# A minibinder for a KTSC domain-containing protein

The target is a KTSC domain-containing protein from the Rhizobium/Agrobacterium group.

Target sequence: MPDYLQCREAGEAGWELMRIHLRSKLIDSIEYDEMSFRMTVFMSNGQVREFCEVPVVVIADLCDASSPGNYYMRAIRNRYPAP

Starting binder: QRFRAVRDPDGAAALPPELEKPDGRARVFVVVRDGIARIVAFFRLRGRPYIKSVAVAAEDFDPESLRFDIDRDALTLVYRLRDGPKRVRFRVPQ

All structures and binding changes here are computational predictions, not experimental observations.

## The binder's contact loop and sheet

Round 1 tests D8M+D10I, a form predicted to perform worse against the target than the reference, the best design so far. Binder Asp10 sits in a loop against target Pro55, which binder Asp8 also grazes. In the shifted pose, both positions face the target's N-terminal segment: Met8 makes backbone hydrogen bonds with its Asp3 and Leu5, and Ile10 brushes its Tyr4. This appears a poor exchange.

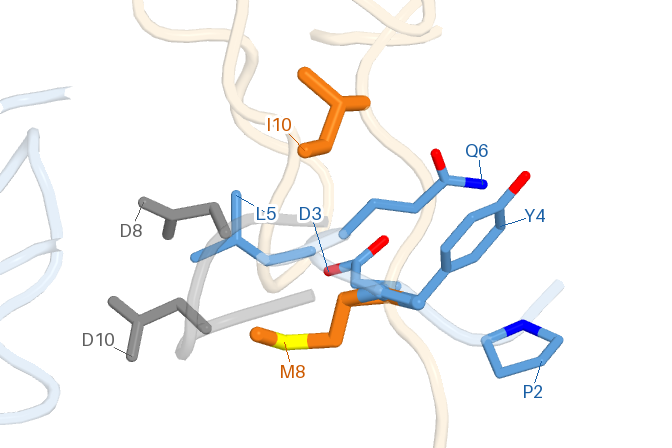
D8M+D10I near target Asp3, Tyr4 and Leu5, with old side chains gray, new ones orange and target residues blue. Each close-up shows one of several predicted models, with close polar atoms joined by dashes; some don't hold up in repeat predictions, and the text doesn't count them.

If the binder is given R25L+R27A, it is expected to bind far worse. Both third-strand arginines lie against target Trp15, and binder Arg27 forms a salt bridge with target Glu34. The variant has no reliable pose, plausibly because leucine and alanine lack the reach and positive charge that suit an aromatic ring beside an acid.

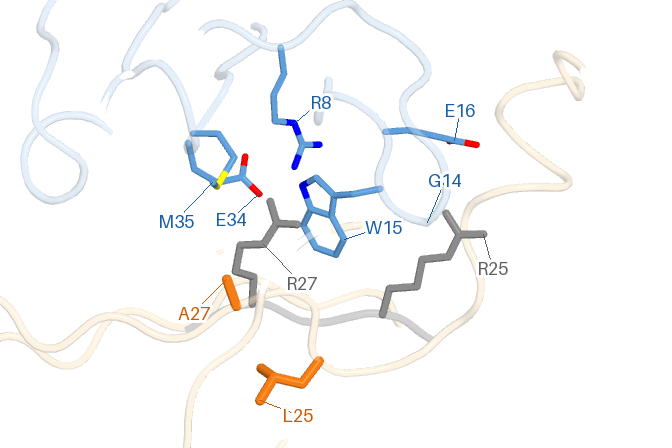
R25L+R27A overlaid on the reference pose, near target Trp15 and Glu34.

With V31I+R38M, the binder is predicted to grip far worse. Binder Val31 and Arg38 both meet Val57 on a target helix, and the arginine pairs with target Asp61. Methionine cannot keep that salt bridge, and isoleucine may crowd the helix, but the variant's placement is too uncertain to tell.

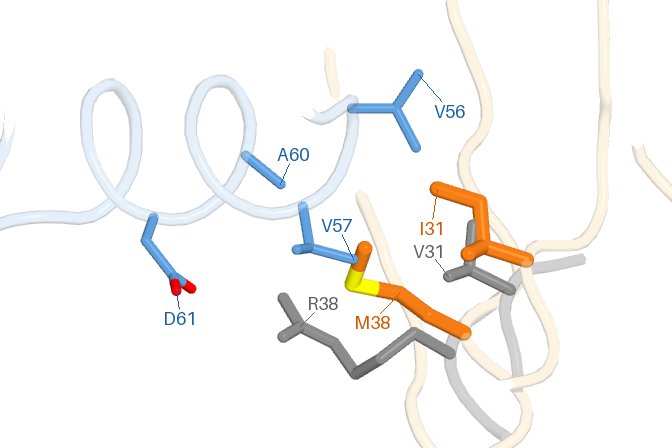
V31I+R38M overlaid on the reference pose, near target Val57 and Asp61.

With E18H+P49A, the modelled complex seems more loosely bound. Binder Glu18 rests on target Trp15, whereas His18 only grazes target Cys7. In the fifth strand, binder Pro49 covers target Met18 and Ile20; the smaller alanine reaches only Met18. The pose shifts, and either loss could matter.

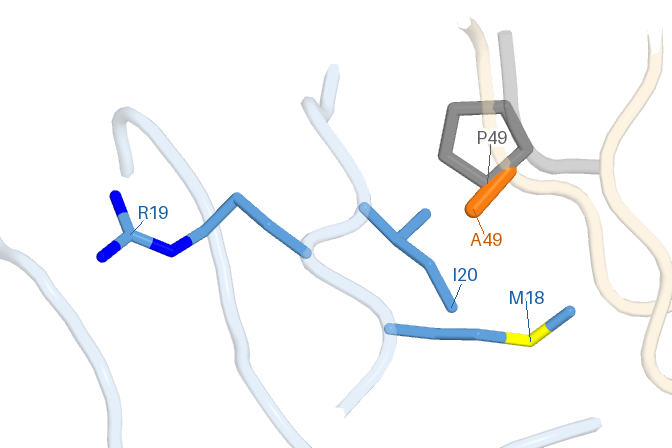
P49A beside target Met18 and Ile20.

The E18V+R38M variant's predicted grip is far looser than before. No dependable pose emerges. Both substitutions replace contacting residues, but this second setback involving R38M suggests that the salt bridge to target Asp61 matters.

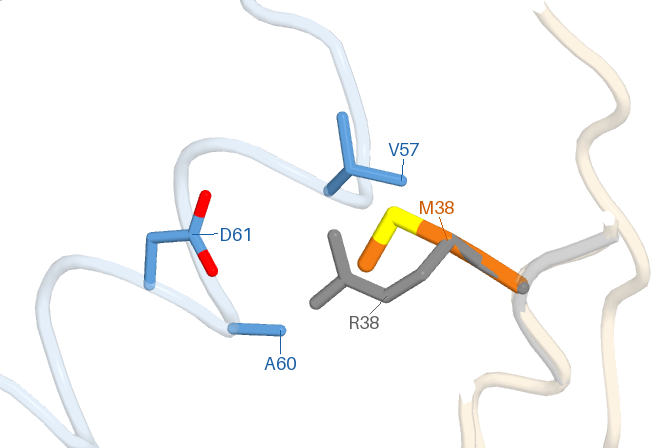
R38M overlaid on the reference pose, near target Val57, Ala60 and Asp61.

## The central patch and its rim

Against the target, the V6W+F42H form is predicted to perform far worse than the reference. Binder Val6 has no steady contact, while Phe42, in the fourth strand, nestles among target Met18, Tyr32, Glu34 and Val56. Polar histidine may suit this largely hydrophobic patch poorly, although the variant cannot be placed reliably and the bulky tryptophan could contribute.

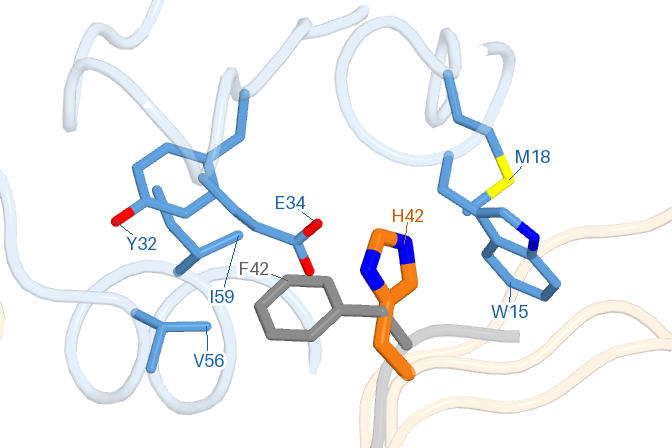
F42H among target Met18, Tyr32, Glu34 and Val56.

Given D10F+E18L, the binder is predicted to bind far worse. Two acidic binder residues, lying on target Pro55 and Trp15 respectively, become hydrophobic, and the pose becomes uncertain. A nonpolar neighbor is apparently not reason enough to make a side chain greasy.

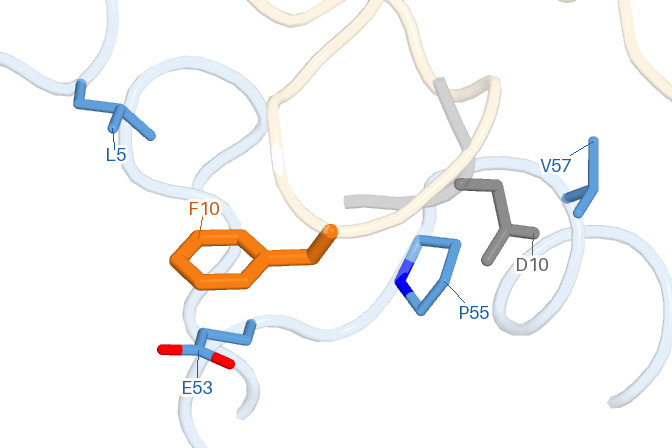
D10F overlaid on the reference pose, near target Glu53 and Pro55.

With F29I+S53N, the binder is expected to grip worse. Binder Phe29 spans target Glu34 and Val56, but isoleucine keeps only Glu34 as the pose shifts. Binder Asn53 hydrogen-bonds to target Asp64, which serine hardly reaches. The new bond seemingly fails to make up for the lost ring.

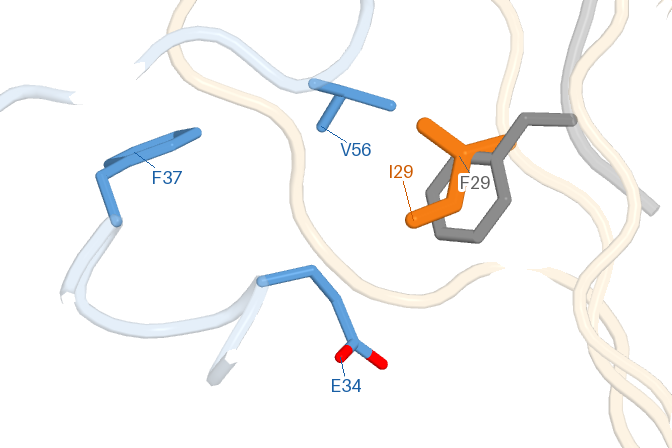
F29I beside target Glu34, Phe37 and Val56.

## The salt bridges

The R38D variant's computed grip is far looser than before. No trustworthy pose remains. This single substitution isolates binder Arg38: a short acid probably gives up the packing against target Val57 and turns attraction to target Asp61 into repulsion.

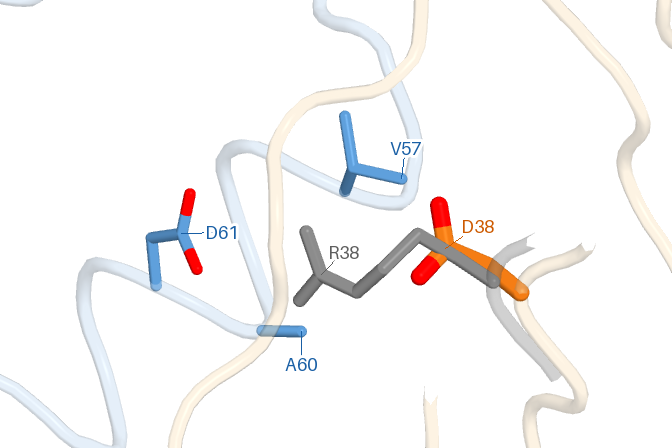
R38D overlaid on the reference pose, near target Val57 and Asp61.

The R27K+S53N form is predicted to perform worse than the reference. Binder Lys27 keeps the salt bridge to target Glu34 but loses arginine's packing against it and Trp15. In the shifted pose, binder Asn53 meets target Ala60 and again bonds to Asp64. Arginine's flat guanidinium may matter beyond its charge, though S53N occurs in two unfavorable rounds and could share the blame.

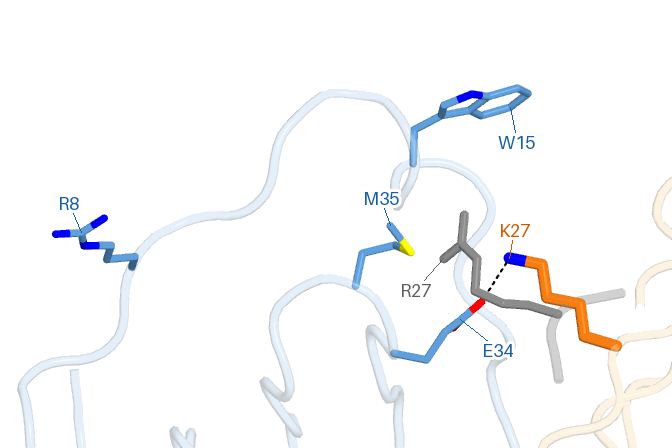
R27K beside target Trp15 and Glu34.

## Around the target's Met18 and Ile20

If the binder is given Y50F, it is predicted to bind better, and this variant becomes the reference. Either ring at this fifth-strand position only skims target Met18 and Ile20. Removing the hydroxyl shifts the pose, but the residue's own contacts do not explain the gain.

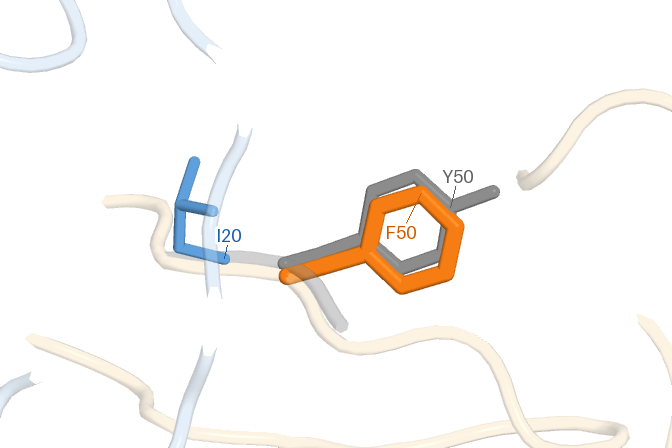
Y50F near target Ile20.

With A5R+F43V, the binder's predicted grip is about the same, so the reference stands. Unlike alanine, binder Arg5 reaches target Tyr4, while position 43 still only grazes target Met18. As the pose shifts, binder Arg27 regains target Trp15, and binder Asp8 loses the reference's contacts with target Pro55 and the Val56 backbone. These changes may cancel.

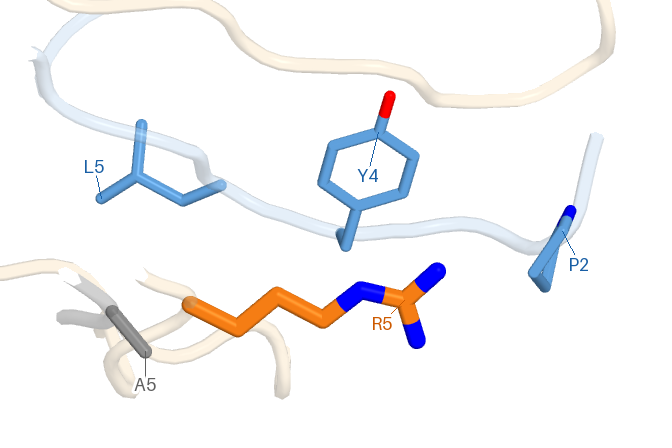
A5R near target Tyr4, with the old binder overlaid on the new pose.

With F42W+F50W, the modelled complex seems far more loosely bound. It has no reliable pose. Binder Phe42 is already surrounded by target Met18, Tyr32, Glu34 and Val56, so tryptophan may not fit, though the larger ring at binder position 50 could also interfere.

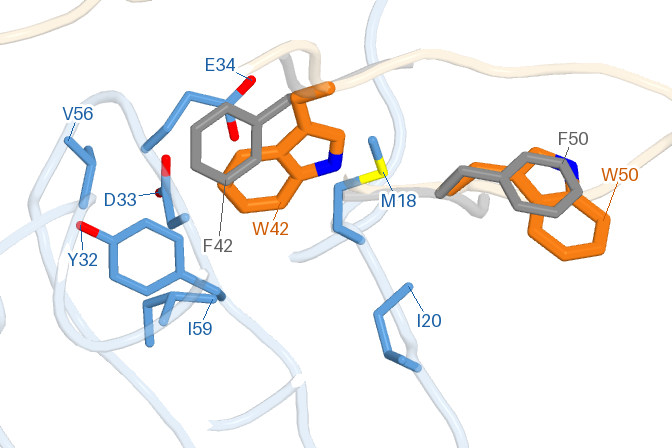
F42W+F50W overlaid on the reference pose, near target Met18, Ile20, Tyr32 and Val56.

The P16V+F43V variant's predicted grip is tighter than before, and both substitutions join Y50F in the reference. Binder position 16 still has no steady contact, and position 43 still brushes target Met18. Elsewhere, binder Arg27 and Val40 recover packing against target Trp15 and Val56, respectively. Valine favors strands, so the pair may help by steadying the sheet.

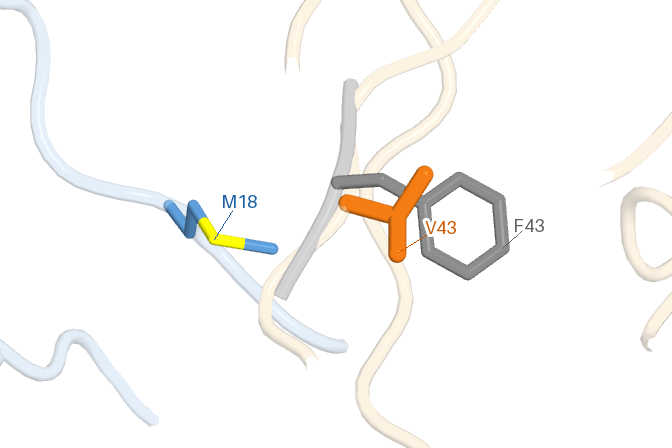
F43V near target Met18.

## Around the target's Trp15

Against the target, the P17G+E18R form is predicted to perform on a par with the reference and is not kept. Binder position 17 has no steady contact either way. Binder Arg18 gives up glutamate's contact with target Trp15, and binder Asp8 releases target Pro55 and Val56, suggesting that these contacts are dispensable.

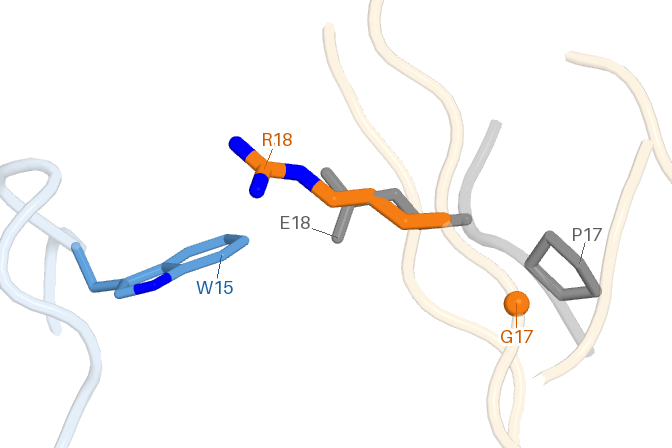
P17G+E18R near target Trp15.

Given R25W+F42I, the binder is expected to bind far worse. Binder Ile42 retains phenylalanine's partners, but Trp25 leaves target Trp15 and only grazes target Glu34. Binder Glu18 and Arg27 lose Trp15 too. Uncovering that ring is a plausible cause, although isoleucine may also fill the central patch less well.

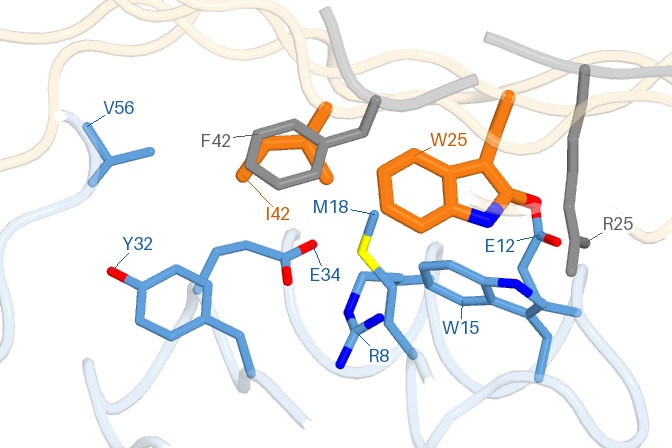
R25W+F42I near target Trp15, Met18, Tyr32 and Glu34.

## The flanks of the binder's sheet

With V43F+F50Y, the binder is predicted to grip far worse. The pair reverses two retained substitutions. Binder Phe43 loses valine's faint contact with target Met18, Tyr50 no longer skims target Ile20, and binder Glu18 comes off target Trp15. These modest changes hardly explain so large a drop.

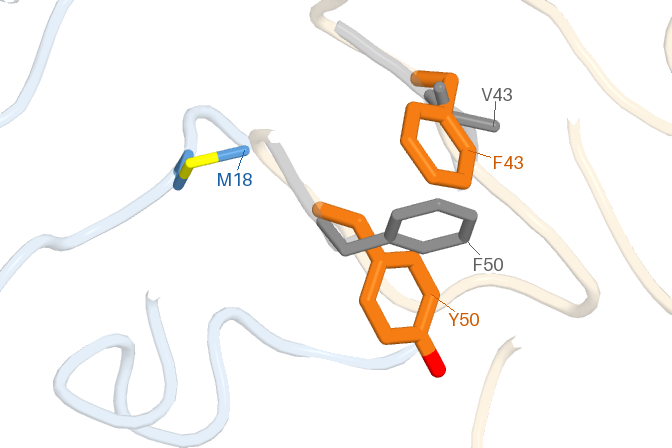
V43F+F50Y near target Met18, with the old binder overlaid on the new pose.

With A5R+P17G, the modelled complex seems more tightly bound, and both substitutions enter the reference. Neither position holds a steady target contact before or after. Binder Arg25 gains a hydrogen bond to the backbone of target Glu16, while binder Asp8 releases target Pro55 and Val56. Each substitution has appeared in a neutral pair, so the benefit looks indirect and dependent on context.

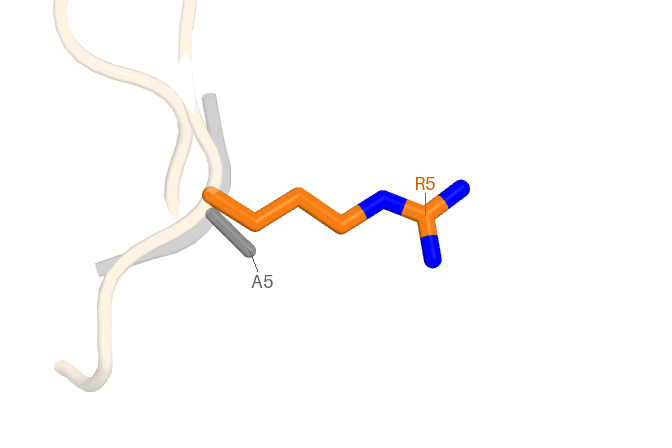
A5R, with no target residue close enough to be drawn.

The F50P variant's predicted grip is far looser than before, so Phe50 stays in the binder. Proline presses on target Met18, which phenylalanine only skims, but the pose shifts. Despite new contacts, including a salt bridge from binder Asp10 to target Arg79, binder Arg25 and Arg44 lose their bonds to target Glu16, and binder Arg27 leaves target Trp15. Lacking a backbone NH, proline may distort the fifth strand.

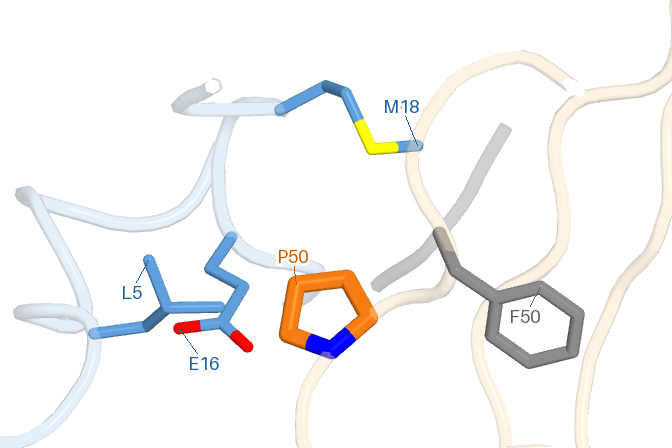
F50P near target Glu16 and Met18, with the old binder overlaid on the new pose.

## The whole interface

The best design carries A5R+P16V+P17G+F43V+Y50F. It is predicted to bind far better than the start, with a confidently modelled interface.

Final binder: QRFRRVRDPDGAAALVGELEKPDGRARVFVVVRDGIARIVAFVRLRGRPFIKSVAVAAEDFDPESLRFDIDRDALTLVYRLRDGPKRVRFRVPQ

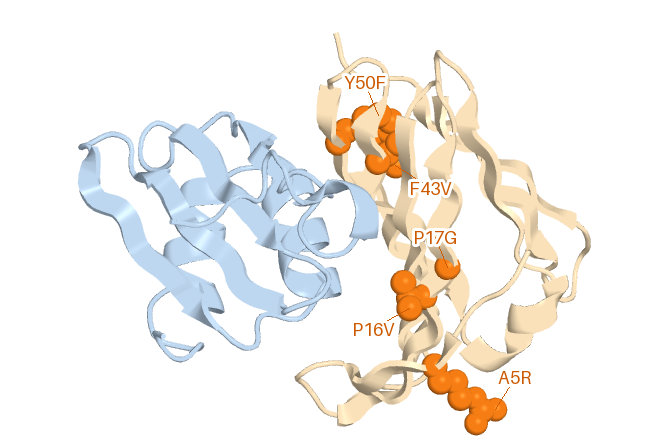
The final complex, with the target pale blue, the binder pale orange and side chains that differ from the start as orange spheres.

The predictions favor a hydrophobic sheet face bordered by arginines. Binder Phe29 and Phe42 lay their rings against target Glu34 and Val56, while binder Val31 and Val40 meet the target helix at Val57. Binder Pro49 and Ile51 cover target Ile20, and binder Pro9 sits against target Phe37 and Pro55.

At the border, binder Arg38 pairs with target Asp61, binder Arg27 with target Glu34, and binder Arg44 with target Glu16, while binder Arg25 and Arg27 cover target Trp15. Of these arginines, only Arg38 is tested alone.

The predictions disfavor an acid at binder position 38, proline at 50, and the tested pairs that replace Arg25, Arg27, Phe29, Arg38, Phe42 or Pro49 or make Asp10 hydrophobic. They favor keeping that contact face intact and tuning binder positions with little direct contact: phenylalanine at 50, valines at 16 and 43, and Arg5 together with Gly17.